Client: The target is a type II toxin-antitoxin system HicA family toxin from Methanospirillum: MPSRKFVALLTKGNARLIRQRGTSHAIFERISGGIKYHAPVVMAKDELSSHYMLIVLRQLGFTDDEIEDLLG

The starting nanobody, numbered sequentially, is: QVQLVESGGGLVQAGGTLKLSCAASGSISSMLLLAWYRQAPGKQRELVASILRGGYIDYADSVKGRFTISKDNAENTLYLRMNSLKPEDTAVYYCKALESRRRRLYDYWGQGTQVTVSS

Predicted complex (target, then binder):
Amino acid sequence: MPSRKFVALLTKGNARLIRQRGTSHAIFERISGGIKYHAPVVMAKDELSSHYMLIVLRQLGFTDDEIEDLLG
Amino acid sequence: QVQLVESGGGLVQAGGTLKLSCAASGSISSMLLLAWYRQAPGKQRELVASILRGGYIDYADSVKGRFTISKDNAENTLYLRMNSLKPEDTAVYYCKALESRRRRLYDYWGQGTQVTVSS
Repeated sequence: MPSRKFVALLTKGNARLIRQRGTSHAIFERISGGIKYHAPVVMAKDELSSHYMLIVLRQLGFTDDEIEDLLG
Repeated sequence: QVQLVESGGGLVQAGGTLKLSCAASGSISSMLLLAWYRQAPGKQRELVASILRGGYIDYADSVKGRFTISKDNAENTLYLRMNSLKPEDTAVYYCKALESRRRRLYDYWGQGTQVTVSS
């Protein structure tokens, strides 16, 4: 999945870019259940693996049900 | 519970072809993720290829253009066709399924099949 499409899914899930570090990585923040979650996201890659995407989603505090809604 | 059973591994010379199968005890058409992983001795288990339910397919960079993941929903079987095999592809290959059930995601793994590529 291209980074731009994955970023669109993160935004749909209420994660927000809070800092860009050059063109390759950005820090996203998600607030859920009163907890702030942060994850670095690769921004300019043609193909992100499902393994990587699941790691990022879990680090941003997405639940199993939310993960299925985004990826299914 | 879903059971996954891999087959089709073996010894092959470099440049050869193998087709791996992963037979599931239940329906695979609704699995959120179906994947092949591999683990070489002394290394961490790594993703080789995956299919998301939505149709997105991805490959590890090291296997792109050589390996093809596919599935047959009627046979409840996941496949990995491996062409142009290299000694570096030597590993135990594992089938993985991520089942969505009752608002939870459950991982199922096969026991693995050995692939050995000789030079």

Consultant: Every structure and binding change here is a computational prediction, not a measurement.

Client: The binder's CDR1 Leu32 rests against target Glu68 and Leu71. Does L32V improve binding, or is it a liability?

Consultant: It's a predicted liability, so the start remains our reference. Valine keeps Glu68 but loses Leu71, probably because it is too short to reach that hydrophobic partner.

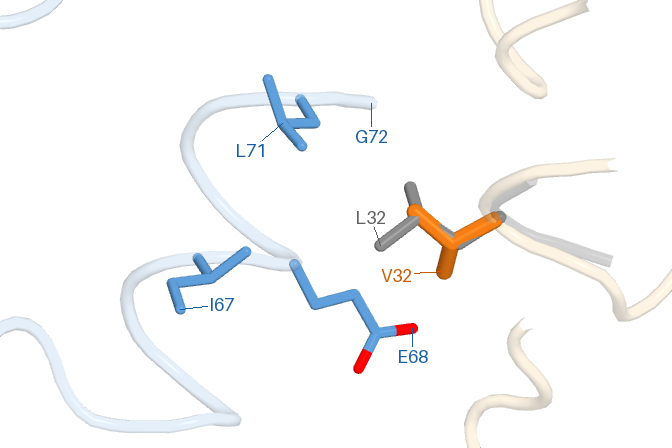
L32V near target Glu68 and Leu71, with the old side chain gray, the new one orange and target residues blue. The close-ups each come from a single predicted structure, whose polar contacts are dashed; the text follows the consensus of the predictions, so the two can differ.

Client: Binder Leu33 grazes target Ser50 and Leu54, Tyr56 hydrogen-bonds to the target's Met1 and Leu48 backbones, and Ser100 to its Glu68. What happens with L33E, Y56F and S100I together?

Consultant: Predicted binding deteriorates sharply, with no reliable placement on the target. Removing two hydrogen-bonding hydroxyls or putting a charge beside Leu54 could be responsible.

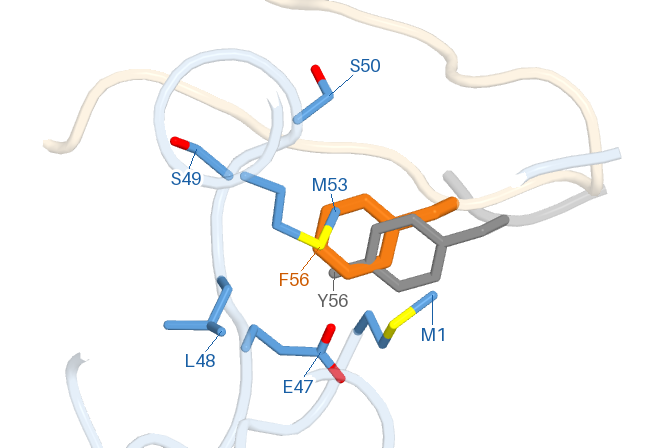
Y56F near target Met1, Leu48 and Met53.

Client: Binder Arg53, in CDR2, forms a salt bridge with target Glu68. Does R53G, with L32I and L33D at those CDR1 leucines, make a better binder?

Consultant: No, a far poorer one is predicted, again without a dependable pose. The missing arginine and another acid at 33 are both suspects, but neither is isolated.

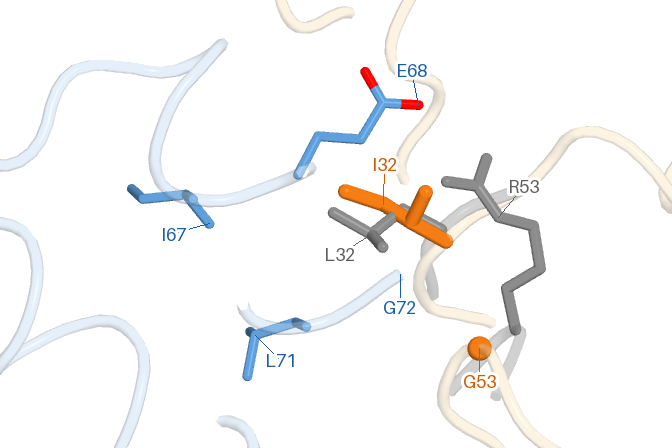
L32I and R53G overlaid on the reference pose, near target Glu68 and Leu71.

Client: In CDR3, Ser100 both touches and hydrogen-bonds to target Glu68. Does S100P undermine what the reference does well?

Consultant: No, it builds on it in the predictions and becomes the reference. Proline gives up the hydrogen bond yet still lies against Glu68. The contacts don't explain the gain, though the ring may stiffen the loop in a useful shape.

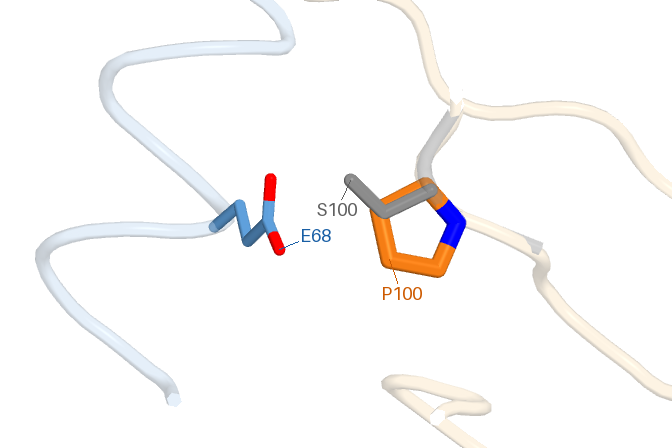
S100P beside target Glu68.

Client: Binder Leu33 only brushes target Ser50 and Leu54. Does L33Y help or hurt?

Consultant: It improves predicted binding and is carried forward. Tyrosine presses against both residues, probably filling spare room. Target Ser50 also trades its hydrogen bond with binder Ser50 for one with binder Asp58, and gains contact with binder Leu52.

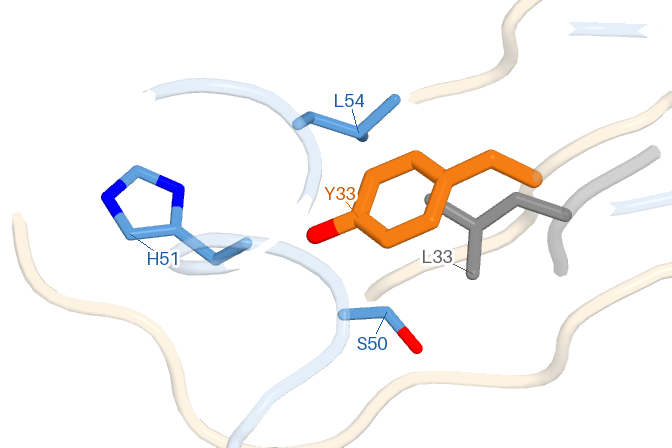
L33Y near target Ser50, His51 and Leu54.

Client: CDR3 Leu98 sits against target Leu54. What happens when the binder carries L98V?

Consultant: Modelled binding drops steeply. Valine makes no lasting target contact, and binder Tyr56 loses target Met53. A new salt bridge from binder Asp107 to target Arg58 apparently cannot replace that hydrophobic packing.

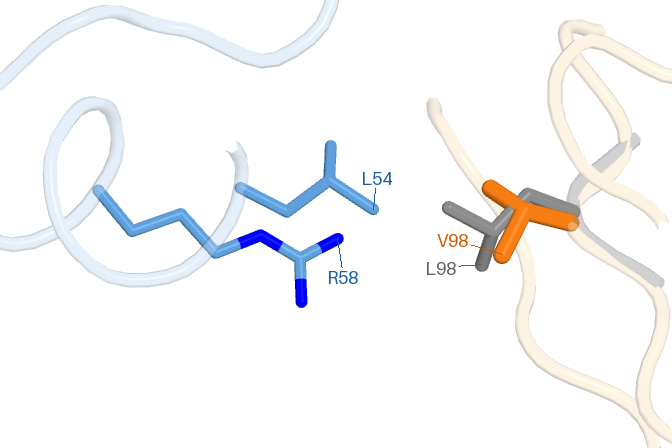
L98V near target Leu54 and Arg58.

Client: Binder Tyr33 meets target Ser50 and Leu54. In CDR2, Gly54 has no steady partner, while Tyr56 touches target Met1 and Met53 alongside its bonds to the backbone. Is the Y33I, G54A, Y56W variant better?

Consultant: Yes, it's the better predicted binder and the new reference. Ile33 keeps both partners, Ala54 skims target Leu71 and Gly72, and Trp56 drops the backbone bonds but covers target Met1, Pro2 and Lys5. Among other shifts, the two Ser50 residues pair again and binder Arg53 bonds to Gly72's backbone. Broader packing may help, but no single mutation can take the credit.

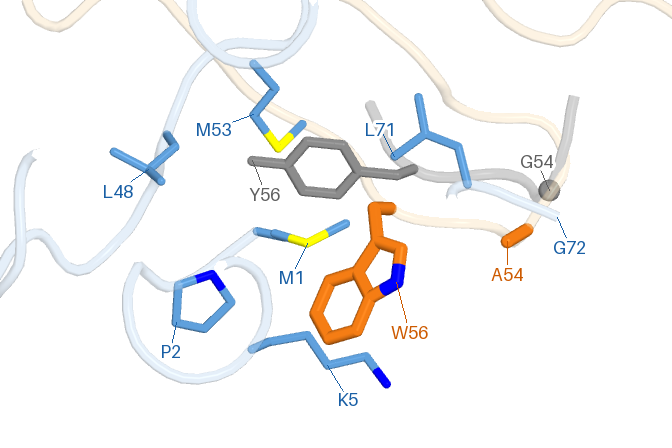
Y56W and G54A near target Met1, Pro2, Lys5, Leu71 and Gly72.

Client: CDR3 Arg103 lies against target Asp65 in a salt bridge. Does R103G undermine the reference?

Consultant: No, predicted binding keeps pace, though the reference stays. Glycine makes a backbone-to-backbone hydrogen bond with Asp65, while binder Arg53 loses its bond to target Gly72. The new bond may compensate, or the bridge may contribute little.

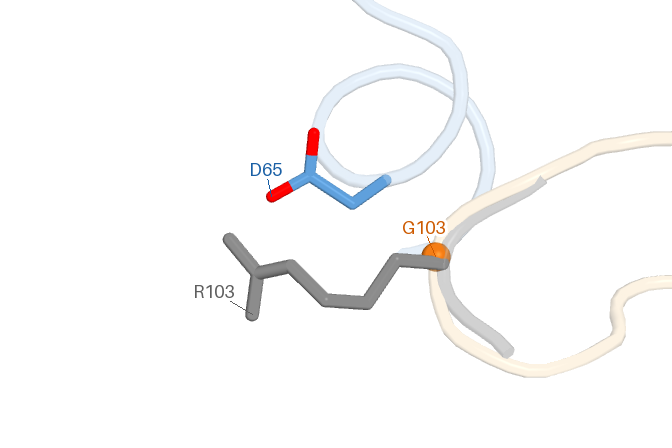
R103G beside target Asp65.

Client: In CDR2, Ser50 hydrogen-bonds to target Ser50, Leu52 grazes target Met1, Ser50, Met53 and Leu71, and Tyr59's backbone bonds to target Glu47. Are S50D, L52M and Y59F together an improvement or a liability?

Consultant: A predicted liability. Asp50 bonds to target Ser50 and Met52 packs more closely, but Phe59 loses the backbone bond, and framework Tyr37 and Leu47 release target His51. Binder Asp58 also sits near the like-charged Glu47. These costs seem to outweigh the local gains.

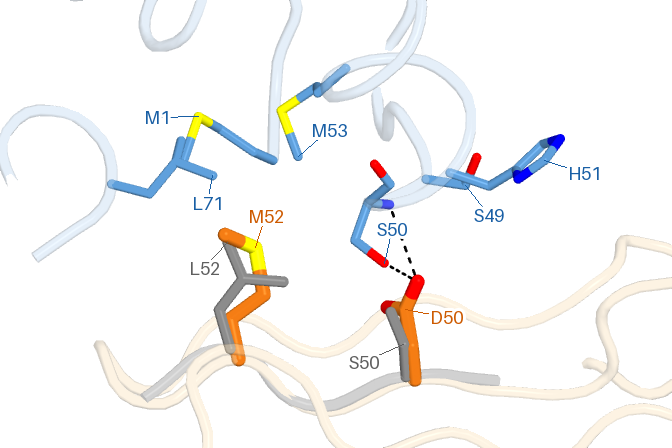
L52M and S50D near target Ser50, His51, Met53 and Leu71.

Client: Binder Trp56 covers target Met1, Pro2 and Lys5. What happens with the reversion W56Y?

Consultant: Binding is expected to stay level, and Trp56 is retained. Tyrosine still reaches Met1 and Lys5, suggesting that either ring serves and that tryptophan alone doesn't explain the earlier gain.

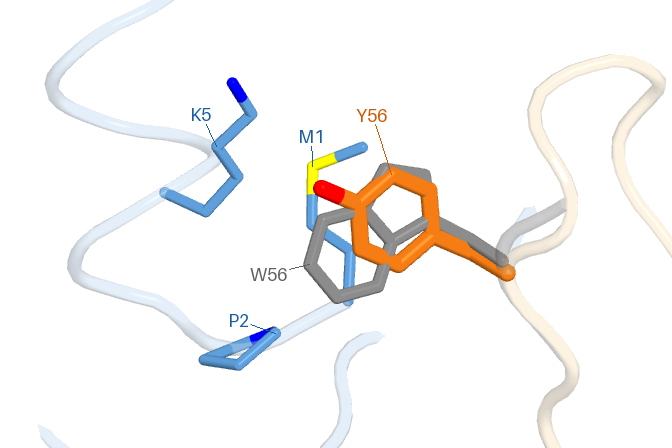
W56Y near target Met1, Pro2 and Lys5.

Client: Binder Tyr59 hydrogen-bonds through its backbone to target Glu47. Is the Y59K version a better binder?

Consultant: No, they're predicted to be on par, so Tyr59 stays. Lysine keeps the same bond and adds no salt bridge, which suggests the backbone does the work here.

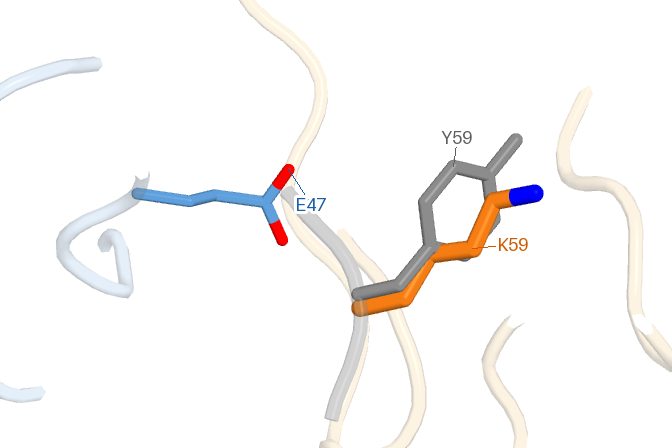
Y59K beside target Glu47.

Client: CDR2 Asp58 contacts target Glu47 and Ser49 and hydrogen-bonds to the target's Ser50 backbone. Does D58R undermine the reference?

Consultant: Yes, severely, in the predictions. Arginine bonds to Glu47's backbone instead and approaches the target's positive Lys45. The framework contacts with target His51 and the bond between the two serines disappear. Aspartate probably accepts a hydrogen bond from the backbone amide, which arginine's side chain cannot do.

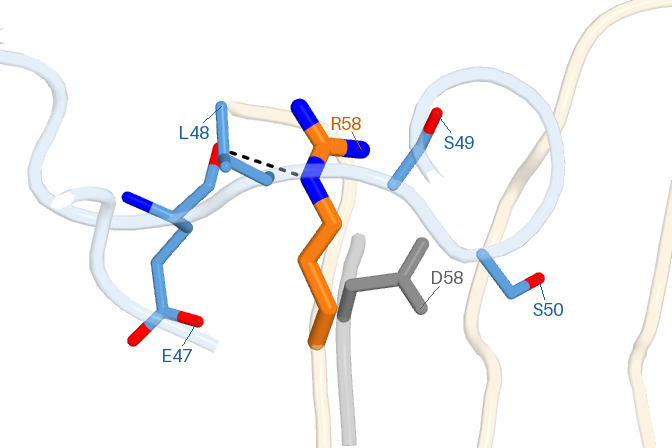
D58R near target Glu47, Ser49 and Ser50.

Client: Returning to binder Trp56, which lies over target Met1, Pro2 and Lys5, does W56I strengthen or weaken binding?

Consultant: It weakens predicted binding. Isoleucine scarcely reaches Met1 and Lys5, and binder Arg53 and Asp58 lose their bonds to the target's backbone. A compact branched side chain seems unable to cover this surface as a broad ring does.

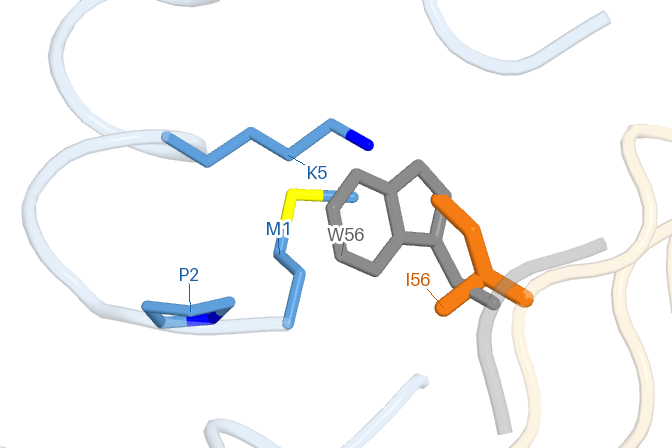
W56I near target Met1, Pro2 and Lys5.

Client: Binder Arg53 pairs with target Glu68 and bonds to the target's Gly72 backbone. What happens with R53E?

Consultant: Computed binding deteriorates. Glutamate merely brushes Gly72, the binder shifts position, and its Leu47 leaves target Ser49. Reversing the charge likely turns attraction to Glu68 into repulsion.

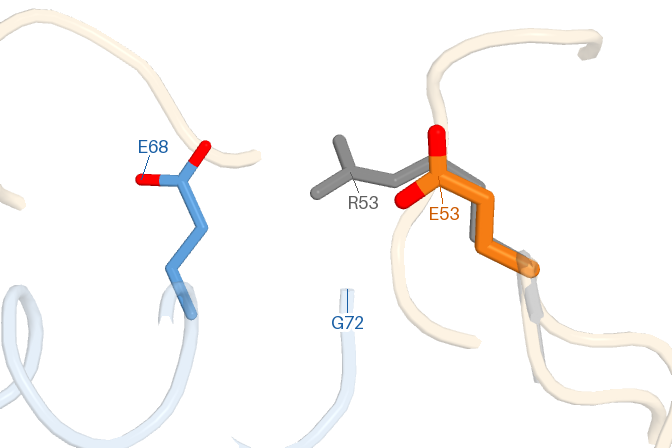
R53E near target Glu68 and Gly72.

Client: Binder Asp58 engages target Glu47, Ser49 and Ser50. Is the D58K variant better than the reference?

Consultant: No, it's predicted to be far poorer. Lysine lies along target Glu47, Leu48 and Ser49 without the bond to Ser50's backbone, and the framework again loses target His51. As with arginine, a long positive side chain seems ill suited, despite the nearby glutamate.

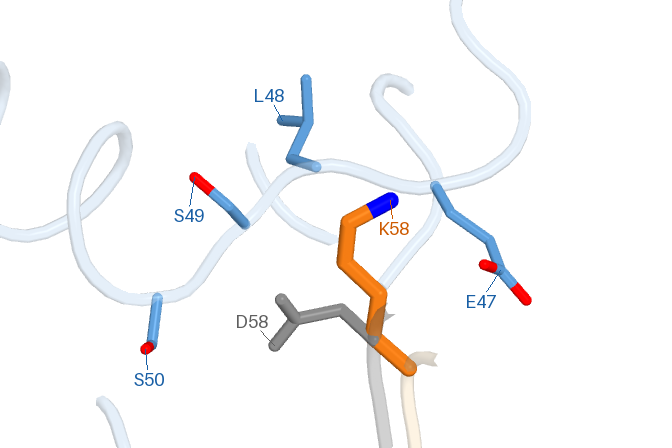
D58K near target Glu47, Leu48, Ser49 and Ser50.

Client: CDR2 Ile57 makes only glancing contact with target Glu47. Does I57K undermine binding?

Consultant: No, it's expected to keep pace, leaving the reference unchanged. Lysine remains just as peripheral. The framework contacts with target His51 vanish here too, so their loss alone probably doesn't explain the other setbacks.

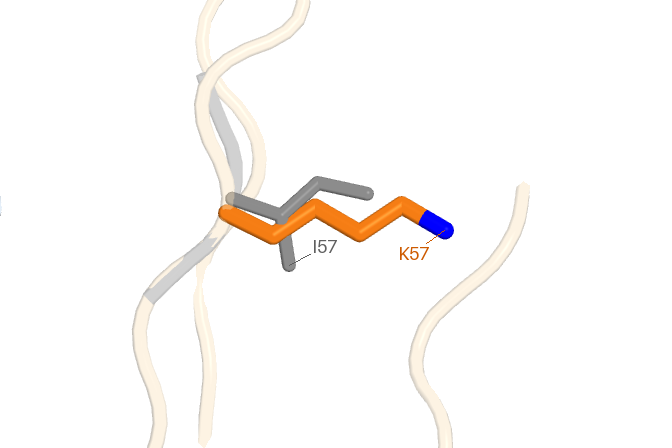
I57K, with no target residue close enough to draw.

Client: Binder Leu32 touches target Glu68 and Leu71, Leu98 meets target Leu54, and Pro100 rests on Glu68. Do L32K, L98I and P100L together help or hurt?

Consultant: They're a large predicted liability, and no trustworthy pose emerges. Disturbing two hydrophobic contacts while freeing the loop is a plausible cause, but the effects can't be separated.

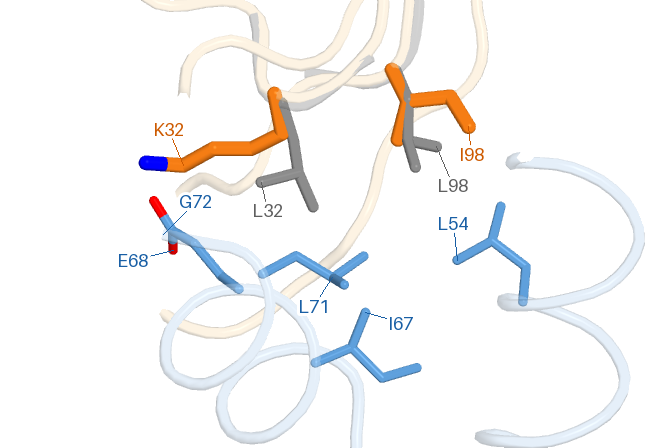
L32K and L98I overlaid on the reference pose, near target Leu54, Glu68 and Leu71.

Client: Which design is best overall?

Consultant: The one carrying L33I, G54A, Y56W and S100P, predicted to bind far better than the start through a confidently modelled interface: QVQLVESGGGLVQAGGTLKLSCAASGSISSMLILAWYRQAPGKQRELVASILRAGWIDYADSVKGRFTISKDNAENTLYLRMNSLKPEDTAVYYCKALEPRRRRLYDYWGQGTQVTVSS

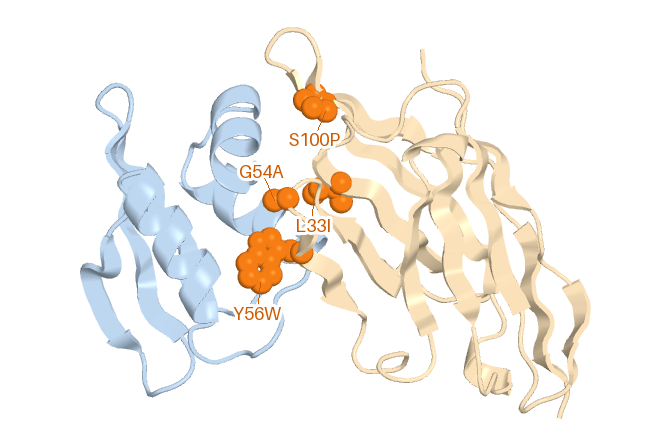
The final complex, with the target pale blue, the binder pale orange and side chains that differ from the start as orange spheres.

Client: What does this target want from a binder?

Consultant: The predictions favor hydrophobic side chains with enough reach: leucine at 32 for target Leu71, leucine at 98 for target Leu54, and isoleucine or tyrosine at 33 against target Ser50 and Leu54. They also favor tryptophan or tyrosine at 56 over the target's N-terminus, and proline at 100. The key binder charges appear to be Arg53, facing target Glu68, and Asp58, at the target's Ser50 backbone, while positions 57, 59 and 103 look more tolerant. The predictions argue against valine at 32 or 98, isoleucine at 56 and charge reversal at 53 or 58. Acids at 33 are suspect too, though they appear only alongside other mutations.